Designing a minibinder against a DUF47 family protein

The target is a DUF47 family protein from Gammaproteobacteria.

Target sequence: MDRLFYSDLLRELVAVAENFSIDDSLREEVEEDFSSIEEVIDICGRRLNVDGVVKNVPEILKELAQANREGDRQKCLNSIAMLRCAIADIASAFSNAMDSMENLVVAIRDDE

Starting binder: SRSLRDLMRDVFAGRTPEEASRKGIKLLKKLIARAKEEGDRRLRHAVERILARVEFAAKQKLDPRELTASPVAAAN

Computed backbone of the complex, before any changes:
Amino acid sequence: MDRLFYSDLLRELVAVAENFSIDDSLREEVEEDFSSIEEVIDICGRRLNVDGVVKNVPEILKELAQANREGDRQKCLNSIAMLRCAIADIASAFSNAMDSMENLVVAIRDDE
Amino acid sequence: SRSLRDLMRDVFAGRTPEEASRKGIKLLKKLIARAKEEGDRRLRHAVERILARVEFAAKQKLDPRELTASPVAAAN
């Protein structure tokens, strides 16, 4: 899926909020939550400037593949659990964006 | 700094995985309540993600230390 899809979505949501004079705080929450989606995905996929032992998704995938080749069940389990955490973080970012979108829907509806 | 990473390290220090999870869940719920009160949405969302990881670790009887060491958990 093209990452630009949710950029176009955000742009249209902002336009709607401006058109209907929706409270700036609600528009700002939508903008913040959509920005957070990109930030979380980037953190999961890129090596960070963090001192010490830091694992990102590509590194955990390499560890999982190696553990699988060795038949190391516990290491496979731990790697999958860590990968699930990355997926859960991304899902949480989308869920937060859905919540701010719902607030926008409620604001437009109640303006009737 | 009294970063979220330092706080989690303190919670986990000298504890069994089960005890660390229990104490971690209690602390993280308090932090979420405080972040909500202060209107700090960025902190709230970050702490909620860590809480979900600790709860998953407790449910699956995994060590929460490994699941909360990720860069996302340490970003705050």

All structures and effects described here come from computation, and are plausible predictions that no measurement has verified.

The first variant is F56Y+S70M. In the binder, Phe56 of helix 3 rests against target Ala81 and Arg84, while Ser70 of helix 4 makes no lasting contact. Predicted binding is better than that of the starting design. Tyr56 keeps the same partners, and Met70 reaches target Ile60, Met82 and Ala86. The added nonpolar contact probably helps, although neither change is tested alone. This variant becomes the parent.

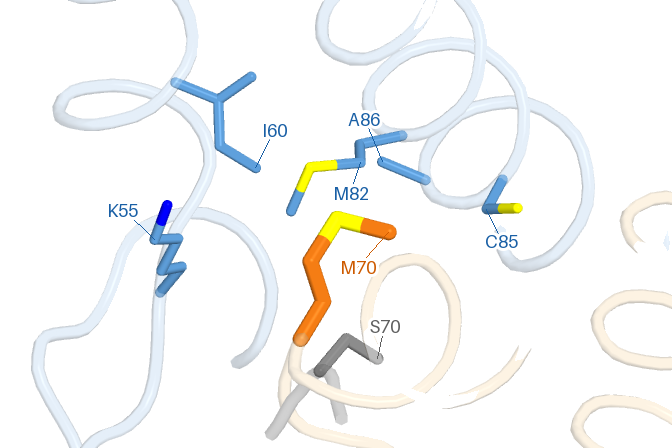
S70M near target Ile60, Met82 and Ala86, with the old side chain gray, the new one orange and target residues blue. Dashes in these pictures mark polar contacts in a single prediction; the text counts only contacts that most of the models share.

In H45R+E66Q, binder His45 of helix 3 lies against target Asn96 and hydrogen-bonds to it, and Glu66 of helix 4 grazes target Asn78 and Met82. The pair is expected to lower affinity. Arg45 gains a salt bridge to target Asp33 but loses the hydrogen bond, and Gln66 brushes only Met82. The new charge pair may be a poor exchange for that bond. The parent stays.

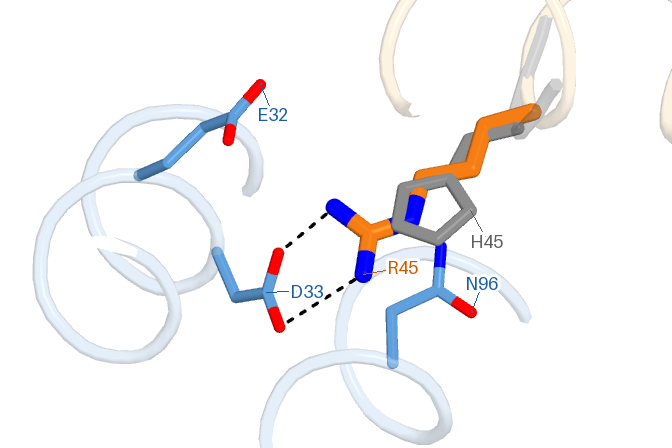
H45R beside target Glu32, Asp33 and Asn96.

A13G alters a binder loop residue with no steady hold on the target. With this change, predicted affinity falls. Gly13 makes no lasting contact either, so the interface offers no explanation, and the change is set aside.

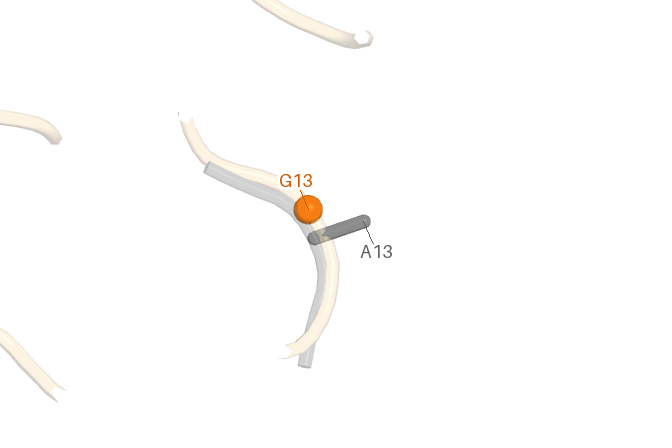
A13G, with no target residue near enough to draw.

The next variant is D6E+R49S+E66D. Binder Asp6, in helix 1, has no regular partner; Arg49, in helix 3, lies along target Asp89 and Ser92 and hydrogen-bonds to the serine; Glu66 skims target Asn78 and Met82. What these changes produce is weaker predicted binding. Asp66 gains a hydrogen bond to Asn78, but Ser49 hardly reaches Asp89, and binder Leu67 loses target Ala81 and Met82. The lost packing probably outweighs the new bond, and the parent is kept.

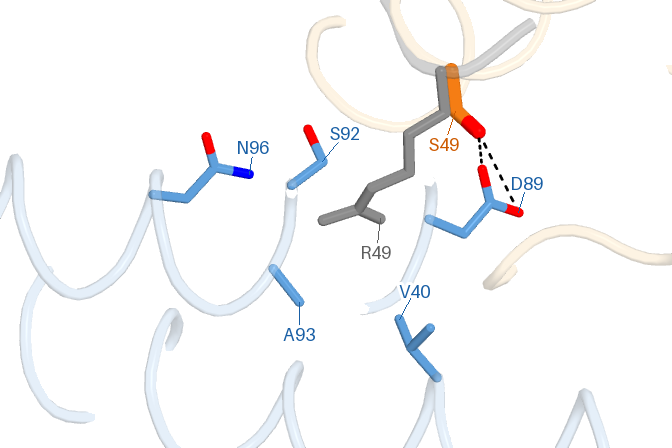
R49S near target Asp89, Ser92 and Asn96.

A69L enlarges a residue of binder helix 4 that lightly touches target Val54 and Lys55. Modelled binding is worse than the parent's. Leu69 meets Lys55 and target Met82, and its backbone hydrogen-bonds to that of Lys55. These gains do not explain the result; perhaps the extra bulk is awkward beside the target loop. Ala69 stays.

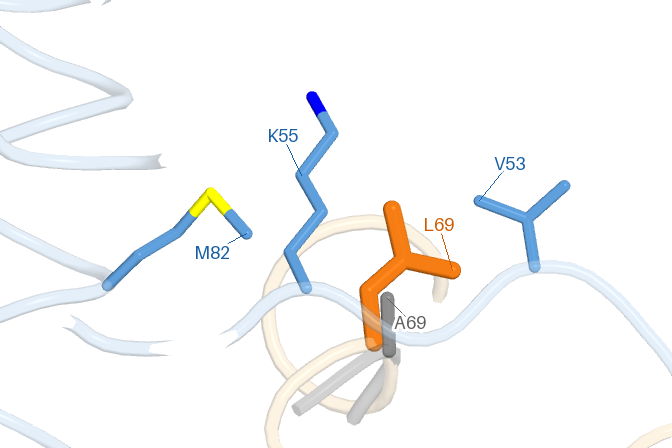
A69L beside target Val53, Lys55 and Met82.

In R53N, the original arginine of binder helix 3 lies against target Cys85 and forms a salt bridge with Asp89. The change is expected to raise affinity. Asn53 keeps the Cys85 contact and hydrogen-bonds to Asp89. Helix 4 also rearranges its contacts: Ala69 settles against target Val54, Met70 exchanges target Ile60 and Met82 for Cys44, and Pro71 leaves target Ile43. A compact polar side chain may let the surfaces fit better while still satisfying the aspartate. This is the new parent.

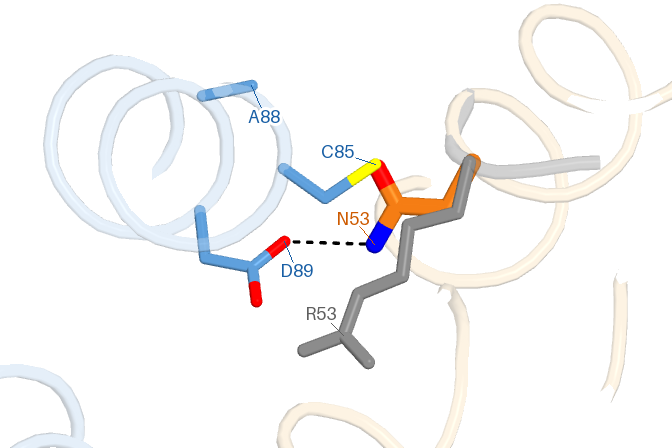
R53N beside target Cys85, Ala88 and Asp89.

H45R+L62I+P71V replaces binder His45, which hydrogen-bonds to target Asn96; Leu62, a loop residue resting on target Leu77; and Pro71, which now lies against target Asp89. With these changes, predicted affinity falls sharply. Arg45 again trades its hydrogen bond for a salt bridge to target Asp33, Ile62 moves to target Asn78, and Val71 stays on Asp89. Binder Arg9 and Arg49 gain salt bridges, while Glu66 loses a hydrogen bond to Asn78. Extra charge pairs seem unable to offset the disturbed fit, though no one change can be blamed. None is kept.

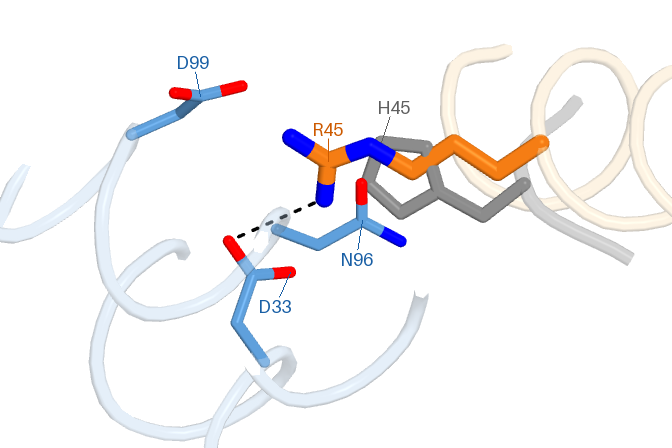
H45R near target Asp33, Asn96 and Asp99.

In R9S+R41G+L62F, binder Arg9 of helix 1 has no steady partner, Leu62 touches target Leu77, and Arg41 of helix 3 forms salt bridges with target Glu29, Glu32 and Asp33. What results is much weaker predicted binding. The binder can no longer be placed reliably, so its new contacts are unknown. Removing the positive charge from that acidic cluster is a likely cause, but the other changes may contribute. The parent stands.

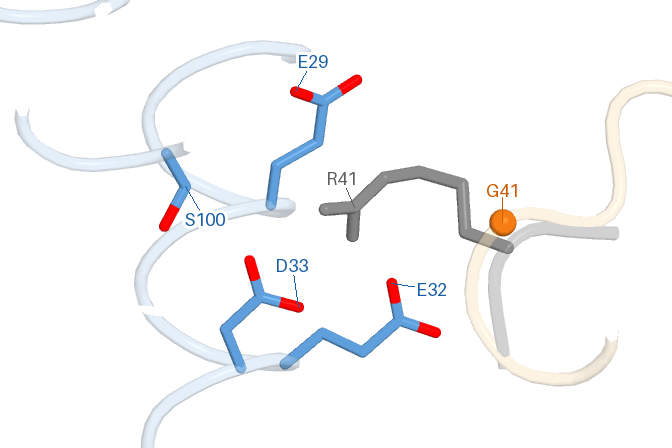
R41G laid onto the parent's pose, near target Glu29, Glu32 and Asp33.

R41N changes only the binder arginine that faces those acidic residues. Computed binding is far worse than the parent's, and no dependable arrangement of the complex emerges. Asparagine is polar, but it is short and neutral, which suggests that hydrogen bonding alone cannot replace the arginine's reach and charge. Arg41 is retained.

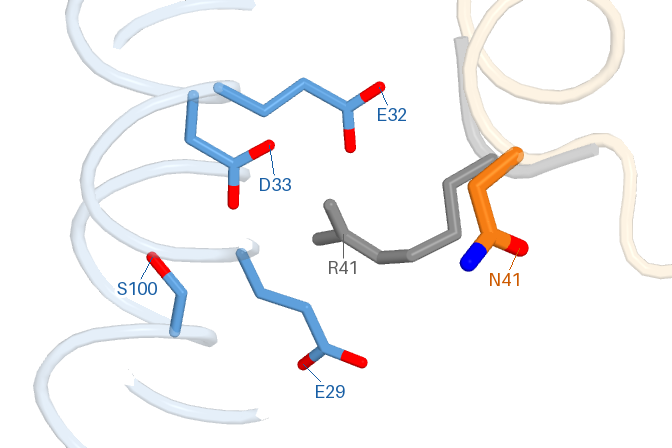
R41N laid onto the parent's pose, near target Glu29, Glu32 and Asp33.

Y56W+L62T alters binder Tyr56, which sits on target Ala81 and Arg84, and Leu62, which sits on target Leu77. The pair is expected to lower affinity greatly, and the binder's position becomes uncertain. Tryptophan may be too large for the helix surface, or threonine too short and polar to cover Leu77. Both changes are dropped.

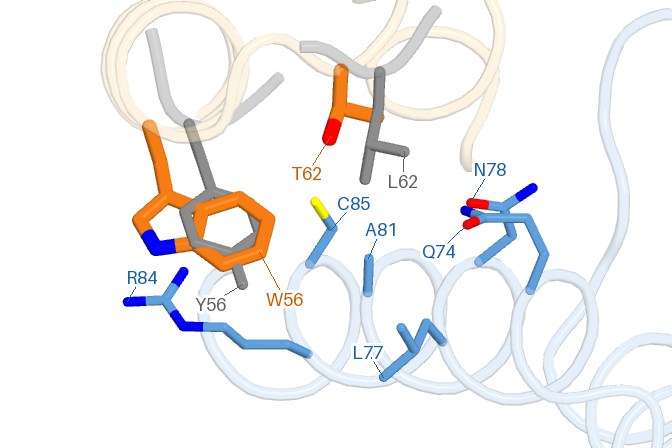
Y56W+L62T near target Leu77, Asn78, Ala81 and Arg84.

R41L puts a nonpolar side chain in place of the binder arginine that bridges to target Glu29, Glu32 and Asp33. With it, predicted affinity falls steeply, and again no placement can be trusted. Leucine could mimic the arginine's hydrocarbon stem but offers the carboxylates nothing, so charge appears to matter more than packing here. The parent is unchanged.

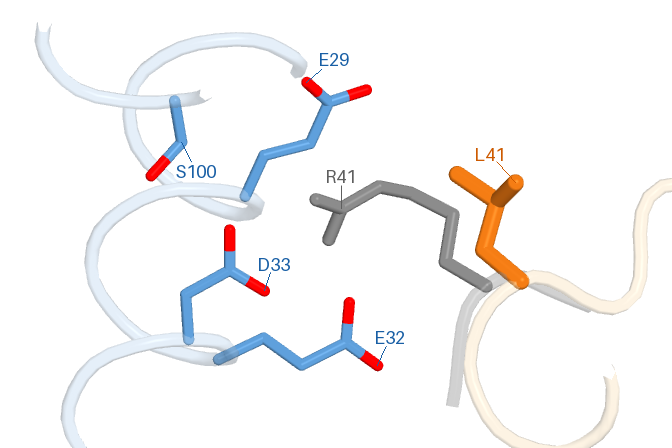
R41L laid onto the parent's pose, near target Glu29, Glu32 and Asp33.

R41H+A74D changes the same salt-bridging arginine along with binder Ala74, which grazes target Ile43 from helix 4. What the pair produces is far weaker modelled binding, without a reliable bound position. Histidine is shorter than arginine and mostly uncharged at neutral pH, so it probably shares the shortcomings of asparagine and leucine. An aspartate beside nonpolar Ile43 could add a penalty. Neither is adopted.

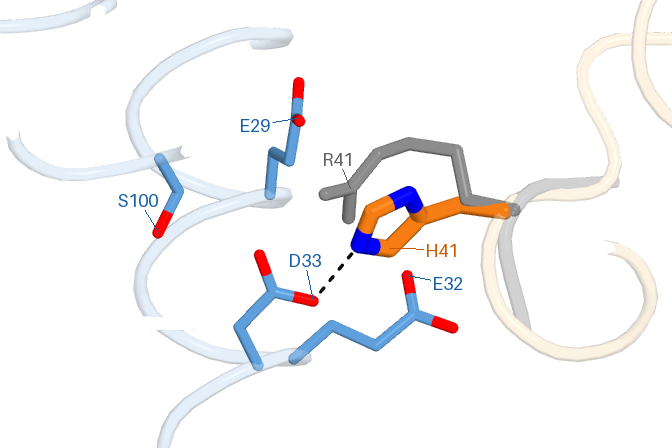
R41H near target Glu29, Glu32 and Asp33.

In A13G+K61G+P71A, binder loop residues Ala13 and Lys61 have no lasting contacts, and Pro71 lies against target Asp89. Predicted binding is better than the parent's. Neither glycine engages the target and Ala71 only brushes Asp89, so contacts do not account for the gain. Greater backbone freedom may help helix 4 settle. Since A13G alone was unfavorable in an earlier parent, the benefit may come from the other changes or from the combination. All three pass into the new parent.

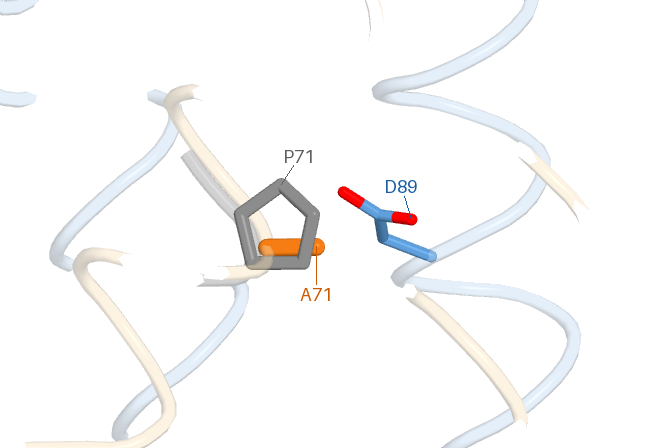
P71A beside target Asp89.

Y56W+N76Q changes binder Tyr56, still on target Ala81 and Arg84, and the terminal Asn76, which just reaches target Glu39. It is expected to lower affinity substantially. Trp56 keeps its partners and adds target Cys85, and binder Arg42 picks up target Glu32, but Gln76 has no steady contact and Met70 loses target Ala86. The larger ring may unseat neighboring packing, which would fit both tryptophan variants, although neither isolates it. The parent is kept.

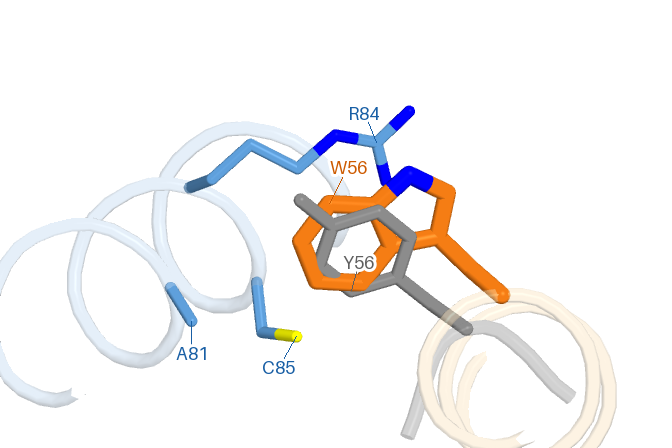
Y56W beside target Ala81, Arg84 and Cys85.

In R49H+A71E+A73S, binder Arg49 lies along target Asp89 and Ser92, while in helix 4 Ala71 skims Asp89 and Ala73 rests on target Val54. With these changes, predicted affinity drops a long way, and the model cannot place the binder with confidence. Removing a positive charge near Asp89 while adding a negative one probably creates repulsion, and serine may suit Val54 less well than alanine. The variant is discarded.

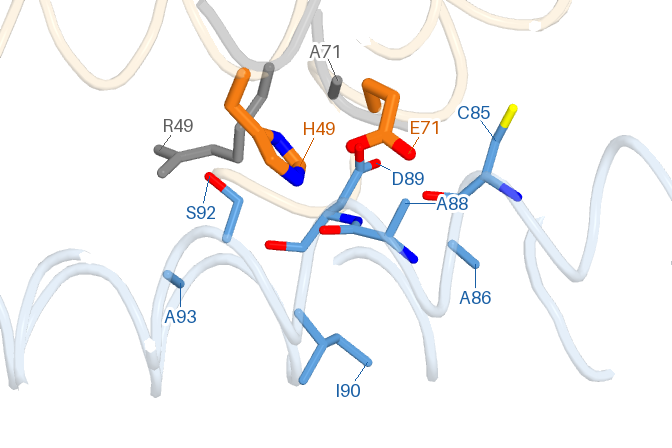
R49H+A71E laid onto the parent's pose, near target Asp89, Ser92 and Ala93.

A69V replaces the binder alanine that lightly touches target Val54. What it produces is weaker predicted binding. Val69 makes only glancing contact with target Val53 and Lys55. As with leucine, a larger side chain seems to fit poorly here, and valine is also less favorable in a helix. Ala69 remains.

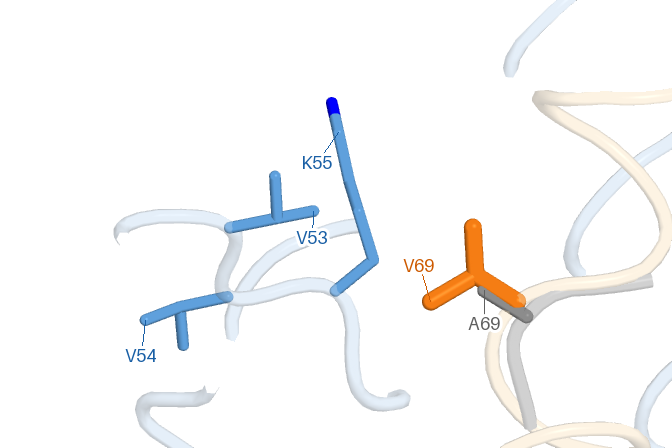
A69V beside target Val53, Val54 and Lys55.

The best design is therefore the parent formed by A13G+K61G+P71A, which also carries R53N, F56Y and S70M. It is predicted to bind far better than the starting design, with a confidently modelled interface.

Final binder: SRSLRDLMRDVFGGRTPEEASRKGIKLLKKLIARAKEEGDRRLRHAVERILANVEYAAKQGLDPRELTAMAVAAAN

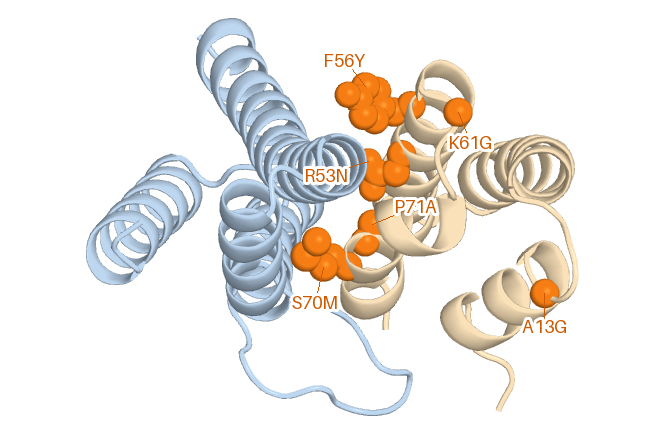
The final complex, with the target pale blue, the binder pale orange and side chains that differ from the start shown as orange spheres.

Against this target, the predictions most clearly favor a long, positive side chain at binder position 41, where arginine meets target Glu29, Glu32 and Asp33. Further along helix 3, the preferred design pairs Arg42 with target Ser36 and Glu39, His45 with Asn96, and Arg49 with Asp89 and Ser92. Positive charge is not favored everywhere: at position 53, a small, neutral hydrogen-bonding residue does better than arginine beside target Cys85 and Asp89.

The rest of the modelled interface favors mostly nonpolar side chains of matched size. Binder Tyr56 covers target Ala81 and Arg84, Leu62 covers Leu77, and Leu67 lies on Ala81, Met82 and Cys85, with Glu66 hydrogen-bonding to target Asn78 nearby. Binder Met70 reaches target Cys44, Asn56 and Ala86, while alanines at 73 and 74 meet target Val54, Val40 and Ile43.

The predictions argue against replacing Arg41 or enlarging Ala69. More tentatively, because these changes appear only in combinations, they disfavor arginine at 45, shortening Arg49, tryptophan at 56, replacing Leu62, and acidic residues at 71 or 74.